Nanobody mutations against TBL1XR1

The target is F-box-like/WD repeat-containing protein TBL1XR1.

Target sequence: MCIHNEVNAIKWDPTGSLLASCSDDMTLKIWSMKQDTCVHDLQAHSKEIYTIKWSPTGPGTNNPNANLMLASASFDSTVRLWDVERGVCIHTLTRHQEPVYSVAFSPDGRHLASGSFDKCVHIWNTQTGVLVHSYRGTGGIFEVCWNATGDKVGASASDGSVCVLDLRK

Starting nanobody, numbered sequentially along the chain like the target: QVQLVESGGGLVQSGDSLRLSCTASGRLSRGSLMGWYRQAPGKRRELVADIISEEYPHYADSVKGRFTISRDNTKDTVYLQMNSLKPEDTAVYYCNAHDIRLRKAYWGKGTQVTVSS

The predicted pose of the binder on its target:
């Protein structure tokens, strides 16, 4: 009943049947619309969770044979990937040196881009948790996004710069 | 709307110190970036230092080891301690804040720092 800490983000899964929330209390909660209840309450990070994103995978998506995941980005400088059905952390991604502001899944869900104030964009394999590509910009990275085909990542930075990373090259 | 108010500028001699402060007069979201830029006559505005939280300072190469940025999140105030000032540090110093959640950037009106030989 009592929600004392501020909720930092709320996101629907691709089908609208689950809702994820994160807050300043460092927890990640997953709510089921079918069960009208909180199905997972996770002590997810050691500092505030700044943003969360659902993978575009699972039944009812364009990638129905891949499992549904959730990514969480935190001021503890980590990104975590979660198996939503089991409510467990699959990978803790620890290359960033400063708060992580943004994460984005590729359209097929096979990669995750992360952007941090450490000026880096990292690209991760979501199945293995292995770092695939890195880019170092000139300012802290506020936002990352994928193009529709999944071969480019855009990033915006604190110094007003914008860059596009072409992952096929 | 957030307003940023700088103070602490002035005229000093080479080798002196100054401390700038900047207070946000409105609420910034958690995780906002605060910092200082400077602009000398005829030059582009350049980043001097910025900080997230109270833990992650960044500095331009030209000021590393001389300037220290700090932040008091309970007061929404950022400080710039400027030691060993040089004439090249003469500029208008602008406070800057990014409220990343609201996707808004704010600028102060600036405070003059003049370092005489």
């Amino acid at each position: 009943m009592c929600i004392h800490n501020e909720v930092n983000a709320i996101k629907w899964d691709p089908t609208g049947s689950l809702l994820a929330s994160c807050s300043d209390d460092m927890t990640l909660k997953i709510w089921s619309m079918k069960q009208d209840t909180c199905v997972h309450d996770l002590q997810a990070h050691s500092k505030e969770i700044y943003t969360i994103k659902w993978s575009p995978t699972g039944p009812g998506t364009n990638n129905p044979n891949a499992n549904l995941m959730l990514a969480s980005a935190s001021f503890d400088s980590t990104v975590r990937l979660w198996d939503v059905e089991r409510g467990v952390c699959i990978h803790t991604l620890t290359r960033h040196q400063e708060p992580v502001y943004s994460v984005a899944f590729s359209p097929d869900g096979r990669h995750l881009a992360s952007g941090s104030f450490d000026k880096c964009v990292h690209i991760w394999n979501t199945q293995t948790g292995v770092l695939v590509h890195s880019y170092r910009g000139t300012g802290g990275i506020f936002e990352v996004c994928w193009n529709a085909t999944g071969d480019k990542v855009g990033a915006s930075a604190s110094d007003g710069s914008v860059c596009v990373l072409d992952l096929r090259k | 709307q957030v307003q940023l108010v700088e103070s602490g500028g002035g005229l000093v001699q080479s080798g002196d110190s100054l401390r700038l402060s900047c207070t946000a007069s409105g609420r910034l979201s958690r995780g906002s970036l605060m910092g200082w830029y400077r602009q000398a006559p005829g030059k582009r505005r350049e980043l001097v230092a910025d900080i997230i939280s109270e833990e992650y300072p960044h500095y331009a190469d030209s000021v590393k080891g001389r300037f220290t940025i700090s932040r008091d999140n309970t007061k929404d105030t950022v400080y710039l301690q400027m030691n060993s000032l040089k004439p090249e540090d003469t500029a208008v110093y602008y406070c800057n804040a990014h409220d990343i959640r609201l996707r808004k950037a704010y600028w102060g009106k600036g405070t003059q720092v003049t370092v005489s030989s």

All structures and outcomes here are model predictions, and none has been checked by experiment.

Under Asp50→Met, in the binder's CDR2, predicted binding is worse than for the starting design, which serves as the incumbent until a mutant beats it. Asp50 rests against the target's Phe117. Methionine might seem a natural partner for that ring, but the mutant cannot be placed reliably on the target, so contacts do not explain the loss.

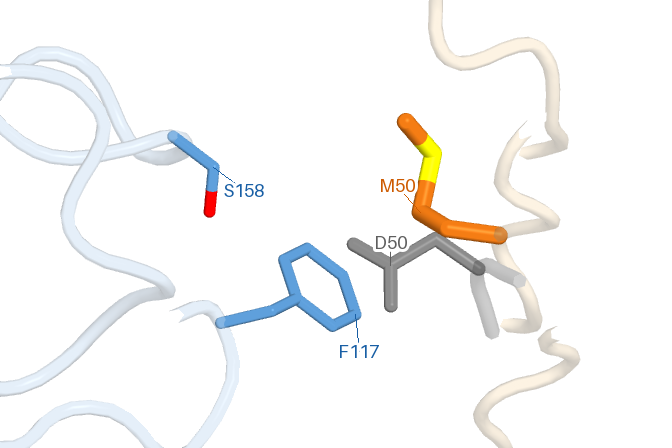
Asp50→Met near the target's Phe117 and Ser158, with the old side chain in gray, the new one in orange and target residues in blue. Only one of the repeated predictions is pictured each time, with dashes for its possible hydrogen bonds; the description keeps to bonds found in a majority of the models.

Per the model, Leu33→Phe/Glu55→Trp/Ile100→Leu probably impairs recognition severely. In the incumbent, Leu33 of CDR1 touches the target's Phe117 and Phe142, Glu55 of CDR2 forms a salt bridge with its Lys47, and Ile100 of CDR3 lies among its Tyr50, Tyr101 and Phe142. The mutant has no dependable pose. Crowding or the missing charge could be responsible, but the mutations cannot be judged separately.

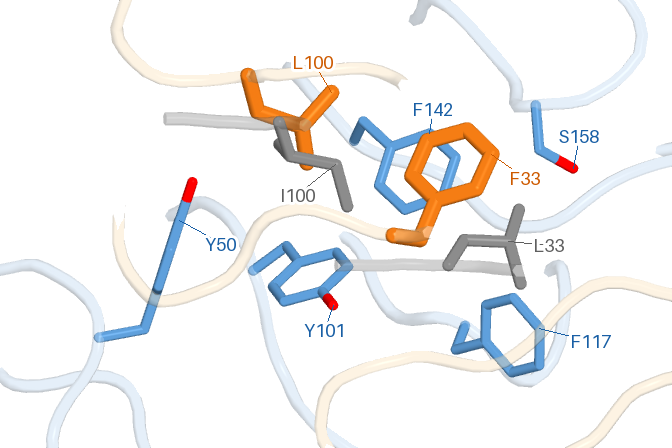
Ile100→Leu and Leu33→Phe beside the target's Tyr50, Tyr101, Phe117 and Phe142.

With Arg30→Ser/His58→Phe, the binder is predicted to bind far less tightly. Arg30 in CDR1 pairs with the target's Glu48, while His58 in CDR2 hydrogen-bonds to its Glu98 and leans on Phe117. The mutant's position is uncertain, but serine has no charge and phenylalanine no side-chain donor, so both target glutamates plausibly lose a partner.

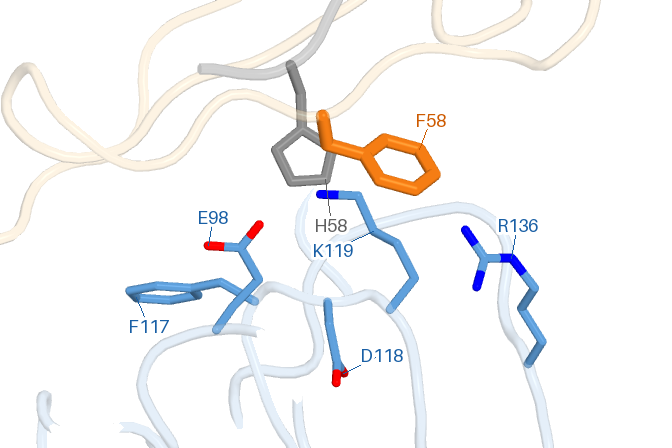
His58→Phe near the target's Glu98, Phe117 and Lys119.

The computed outcome of Leu33→Ser/Tyr56→Asn is a loss of binding. Leu33 covers the target's Phe117 and Phe142, and Tyr56 in CDR2 covers its Glu98 and Pro99. No reliable pose emerges, though smaller, polar side chains would presumably bury less surface at both sites.

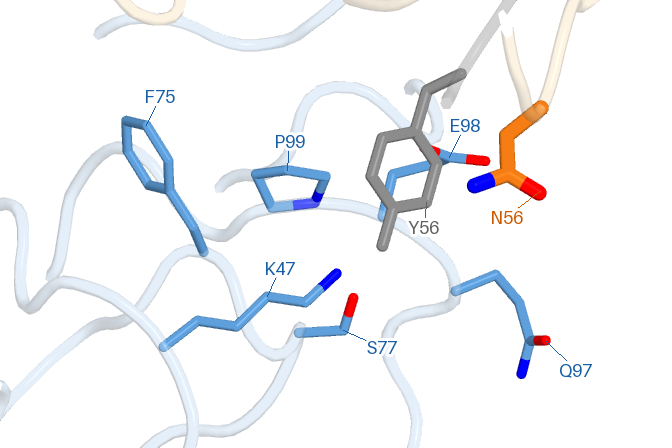
Tyr56→Asn near the target's Phe75, Glu98 and Pro99.

Under Gly31→Asn, in CDR1, modelled binding is worse. The glycine's backbone hydrogen-bonds to the target's Tyr101, and the mutant finds no convincing placement. Glycine may allow a close approach or a loop shape that is less comfortable with a side chain present.

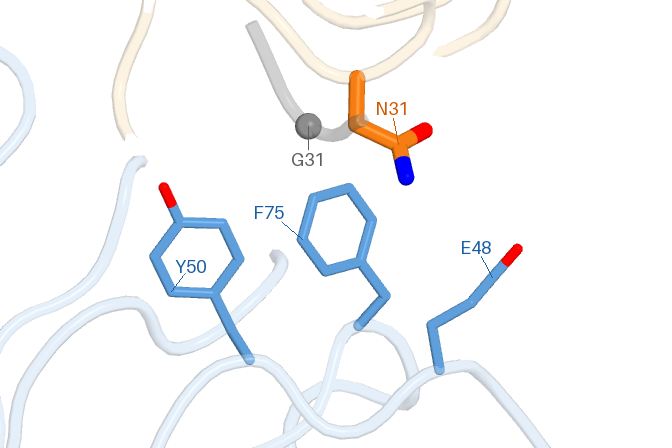
Gly31→Asn near the target's Glu48, Tyr50 and Phe75.

Per the model, Leu33→Val/His98→Trp/Ile100→Tyr probably enhances recognition, and this mutant becomes the incumbent. Val33 keeps the leucine's contacts with the target's Phe117 and Phe142 and adds Tyr101. Trp98 in CDR3 spans the target's Tyr101 and Phe142, where histidine reached only Phe142. Tyr100 gives up Phe142, stays against the target's Tyr50 and Tyr101, and hydrogen-bonds to its Asn8.

Elsewhere, the binder's Asp50 and framework Tyr37 gain hydrogen bonds to the target's Ser158, and framework Leu47 meets its Asp159. The binder's Glu55 loses its salt bridge, and its Arg101 loses a backbone bond to the target's Tyr50. A closer fit to the aromatic patch is a likely explanation, although the credit belongs to the set.

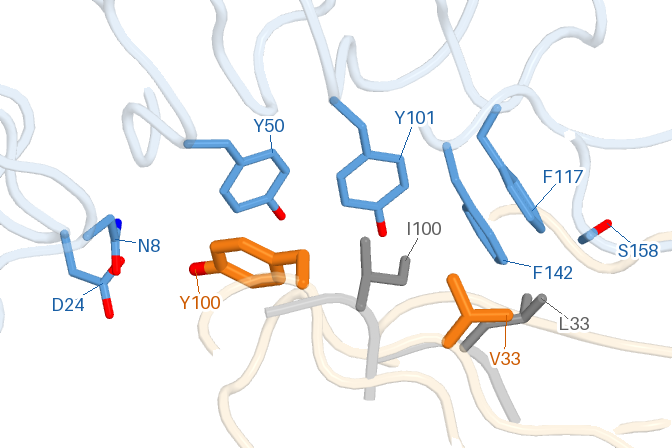
Ile100→Tyr and Leu33→Val among the target's Asn8, Tyr50, Tyr101, Phe117 and Phe142.

With Arg101→Lys, in CDR3, the binder appears in the model to bind about as tightly, and the incumbent stays. Lysine keeps the salt bridge to the target's Asp24 but drops the hydrogen bond to its Asn8. This suggests that the charge matters more here than that bond.

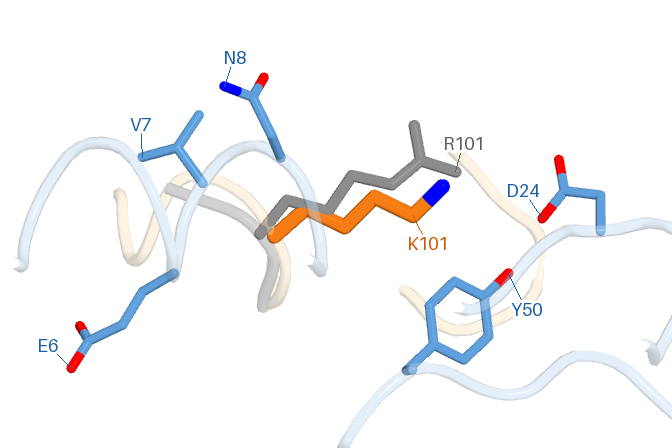
Arg101→Lys near the target's Glu6, Asn8 and Asp24.

The predicted outcome of Trp98→Tyr is a loss of binding. Like the original histidine, tyrosine touches the target's Phe142 without reaching its Tyr101, and the binder's Ile52 also slips off the target's Phe75. This lone mutation supports the idea that the broad indole ring is valuable because it bridges Tyr101 and Phe142.

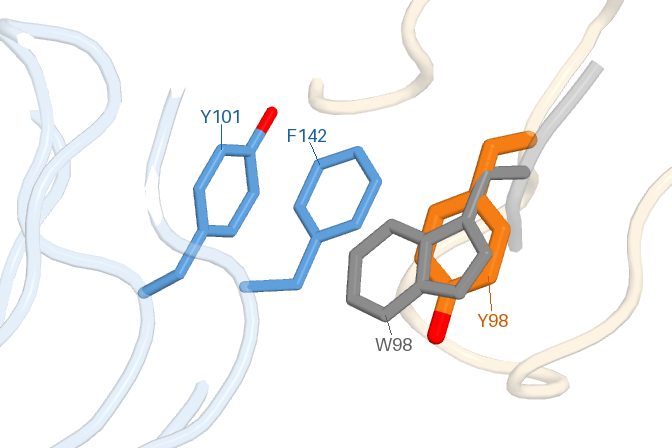
Trp98→Tyr beside the target's Tyr101 and Phe142.

Under Val33→Glu/Tyr56→Asn, predicted binding is far worse, with no trustworthy pose. Val33 sits among the target's Tyr101, Phe117 and Phe142, where burying a carboxylate should be costly. Tyr56 covers the target's Glu98, Pro99 and Phe117. Both mutants carrying Asn56 have lost ground, but each also makes position 33 polar, so the blame cannot be divided.

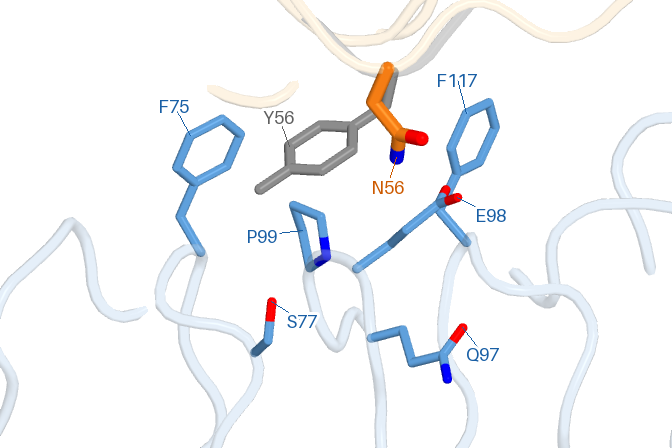
Tyr56→Asn, laid onto the incumbent's pose, near the target's Glu98, Pro99 and Phe117.

Per the model, Ile52→Val/Ala105→Arg probably enhances recognition, making this mutant the incumbent. In CDR2, the shorter Val52 keeps the target's Pro99 and Phe117 but lets go of Phe75 and Tyr101. In CDR3, Ala105 had no lasting contact, whereas arginine is long enough to hydrogen-bond to the backbone of the target's Ser158. That bond is an appealing explanation, but neither mutation is tested alone.

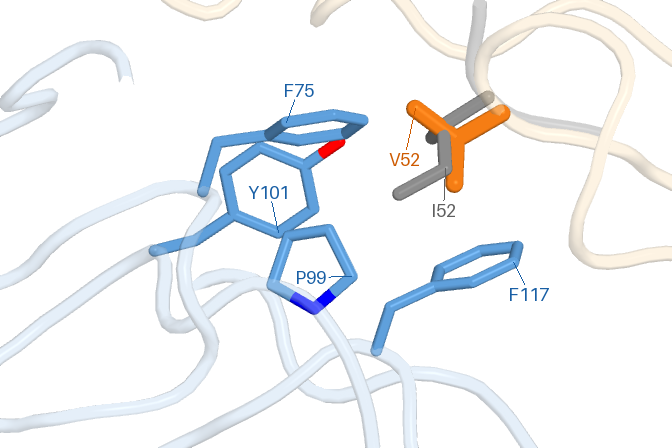
Ile52→Val near the target's Phe75, Pro99, Tyr101 and Phe117.

With Asp50→Tyr/Tyr100→Leu, the binder is expected to bind about as tightly, and the incumbent is kept. The binder's new Tyr50 still touches the target's Phe117 but lacks the bond to Ser158. Leu100 leaves the target's Tyr50, keeps Tyr101 and reaches Phe117 and Phe142.

The pose shifts. The binder's Glu55 regains the target's Lys47, its Trp98 meets Ser158, and its Arg101 bonds to the backbone of the target's Tyr50. Meanwhile, its Val33 loses the target's Tyr101 and Phe142, and its Arg30 loses Phe75. Gains and losses seem to cancel, and neither bulk at position 50 nor leucine at 100 looks harmful in every setting.

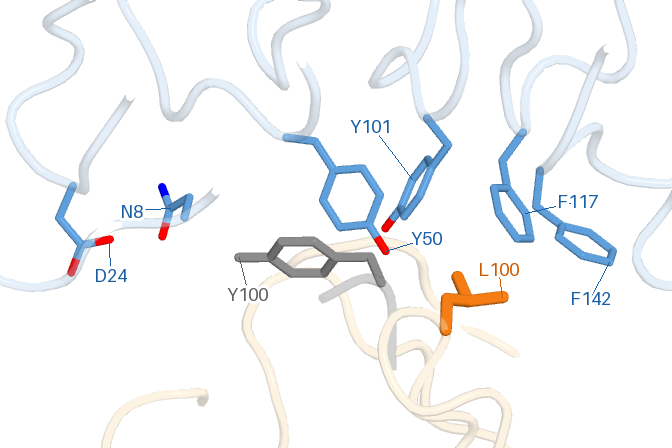
Tyr100→Leu among the target's Tyr50, Tyr101, Phe117 and Phe142.

The modelled outcome of Asp50→Ser/Tyr100→Asp/Arg103→Met is a large loss of binding, and the mutant's placement is unresolved. Serine may be too short to copy Asp50's contacts with the target's Phe117 and Ser158. Asp100 would put a charge where the binder's ring met the target's Tyr50 and Tyr101. Methionine cannot make the hydrogen bonds from Arg103, in CDR3, to the backbone of the target's Tyr101 and Phe142. Any of these could contribute.

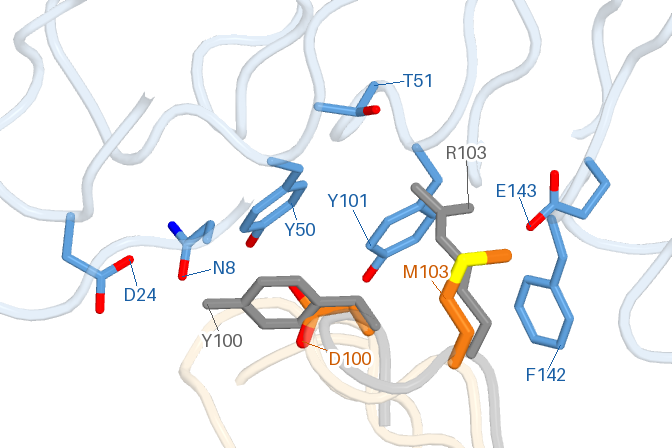
Tyr100→Asp and Arg103→Met, laid onto the incumbent's pose, near the target's Tyr50, Tyr101, Phe142 and Glu143.

Under Gly31→Arg/Glu55→Ser/Arg105→Tyr, computed binding is far worse. Arg31 keeps the backbone bond to the target's Tyr101, adds a salt bridge with its Glu48 and touches its Tyr50 and Phe75, while the binder's Arg30 loses Phe75. Glu55 only grazed Phe75, and serine makes no lasting contact. Tyr105 trades the bond to the target's Ser158 for contact with Phe142. The contacts hardly explain so large a drop, though loop strain without glycine, or the missing Ser158 bond, may play a part.

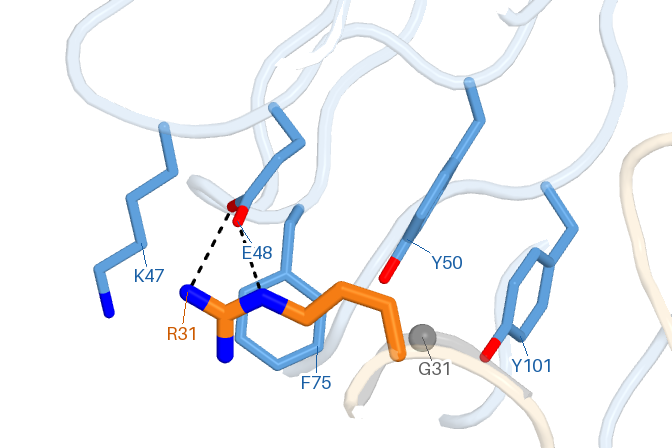
Gly31→Arg near the target's Glu48, Tyr50, Phe75 and Tyr101.

Per the model, Arg30→Tyr/Asp50→Gln/Arg101→Lys probably impairs recognition severely. Tyr30 lies against the target's Glu48, Tyr50 and Phe75 but cannot form arginine's salt bridge to Glu48. Gln50 preserves the contacts with the target's Phe117 and Ser158. Lys101 holds the target's Glu6 and Asn8 and touches its Tyr50, but loses Asp24.

The binder's Glu55 recovers its salt bridge, yet Val33 and Trp98 both leave the target's Tyr101, and Val52 leaves its Pro99. Since Lys101 alone was tolerated earlier, suspicion falls mainly on positions 30 and 50, perhaps through a loosened aromatic core.

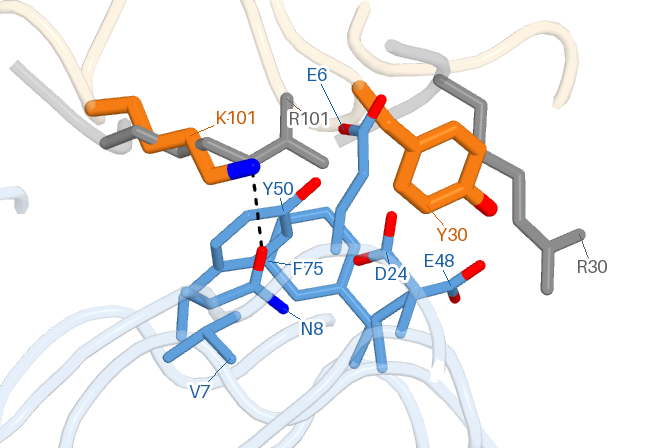
Arg101→Lys and Arg30→Tyr near the target's Glu6, Asn8, Asp24, Glu48 and Tyr50.

With Tyr100→Pro, the binder is predicted to bind more tightly, and the mutant becomes the incumbent. Proline touches the target's Tyr50 and Tyr101, just as tyrosine did. The binder's Gly31 gains a backbone bond to the target's Tyr50, and the target's Phe75 now meets Val52 in place of Arg30. Proline's compact ring suits aromatic faces, and it may also stiffen CDR3 and let CDR1 settle closer.

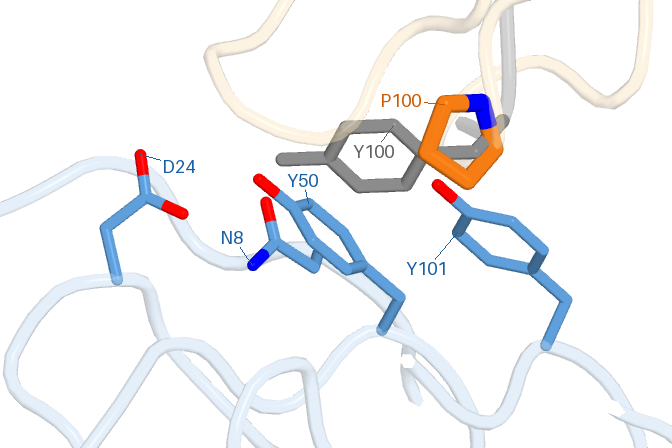
Tyr100→Pro beside the target's Asn8, Asp24, Tyr50 and Tyr101.

This last incumbent is the best design overall. It carries Leu33→Val/Ile52→Val/His98→Trp/Ile100→Pro/Ala105→Arg, has a confidently modelled interface, and is predicted to bind far better than the starting nanobody.

Final sequence: QVQLVESGGGLVQSGDSLRLSCTASGRLSRGSVMGWYRQAPGKRRELVADIVSEEYPHYADSVKGRFTISRDNTKDTVYLQMNSLKPEDTAVYYCNAWDPRLRKRYWGKGTQVTVSS

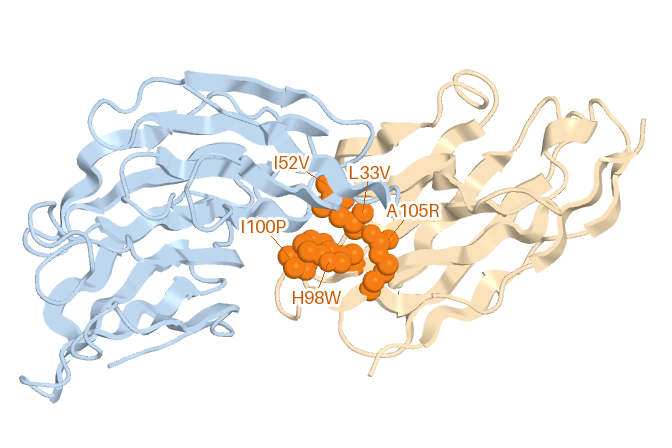
The whole final complex, with the target in pale blue, the binder in pale orange and side chains that differ from the start as orange spheres.

The predictions favor a binder that covers the target's aromatic patch of Tyr50, Tyr101, Phe117 and Phe142 with well-fitted, largely nonpolar side chains. Tryptophan at binder position 98 and proline at 100 have direct support from single mutations, as does glycine at 31, whose backbone bonds to the target. Valines at 33 and 52 and tyrosine at 56 complete the packing, though their support comes only from combinations.

Around that patch, the predictions favor partners for the target's acidic and polar groups. The binder's Arg30 pairs with the target's Glu48, His58 with Glu98, and Arg103 with Glu143 and the nearby backbone. Arginine at 101 pairs with the target's Glu6, and lysine there was tolerated in an earlier design. The binder's Tyr37, Asp50 and Arg105 hold the target's Ser158, while Glu55's salt bridge to the target's Lys47 appears dispensable.

The predictions argue against a side chain at binder position 31, a smaller ring at 98 and methionine at 50. More tentatively, they argue against polar or acidic residues at 33, an acid at 100, asparagine at 56, and removing the arginines at 30, 103 and 105. Added contacts alone are a poor guide, since mutants that gain them can still fall well behind.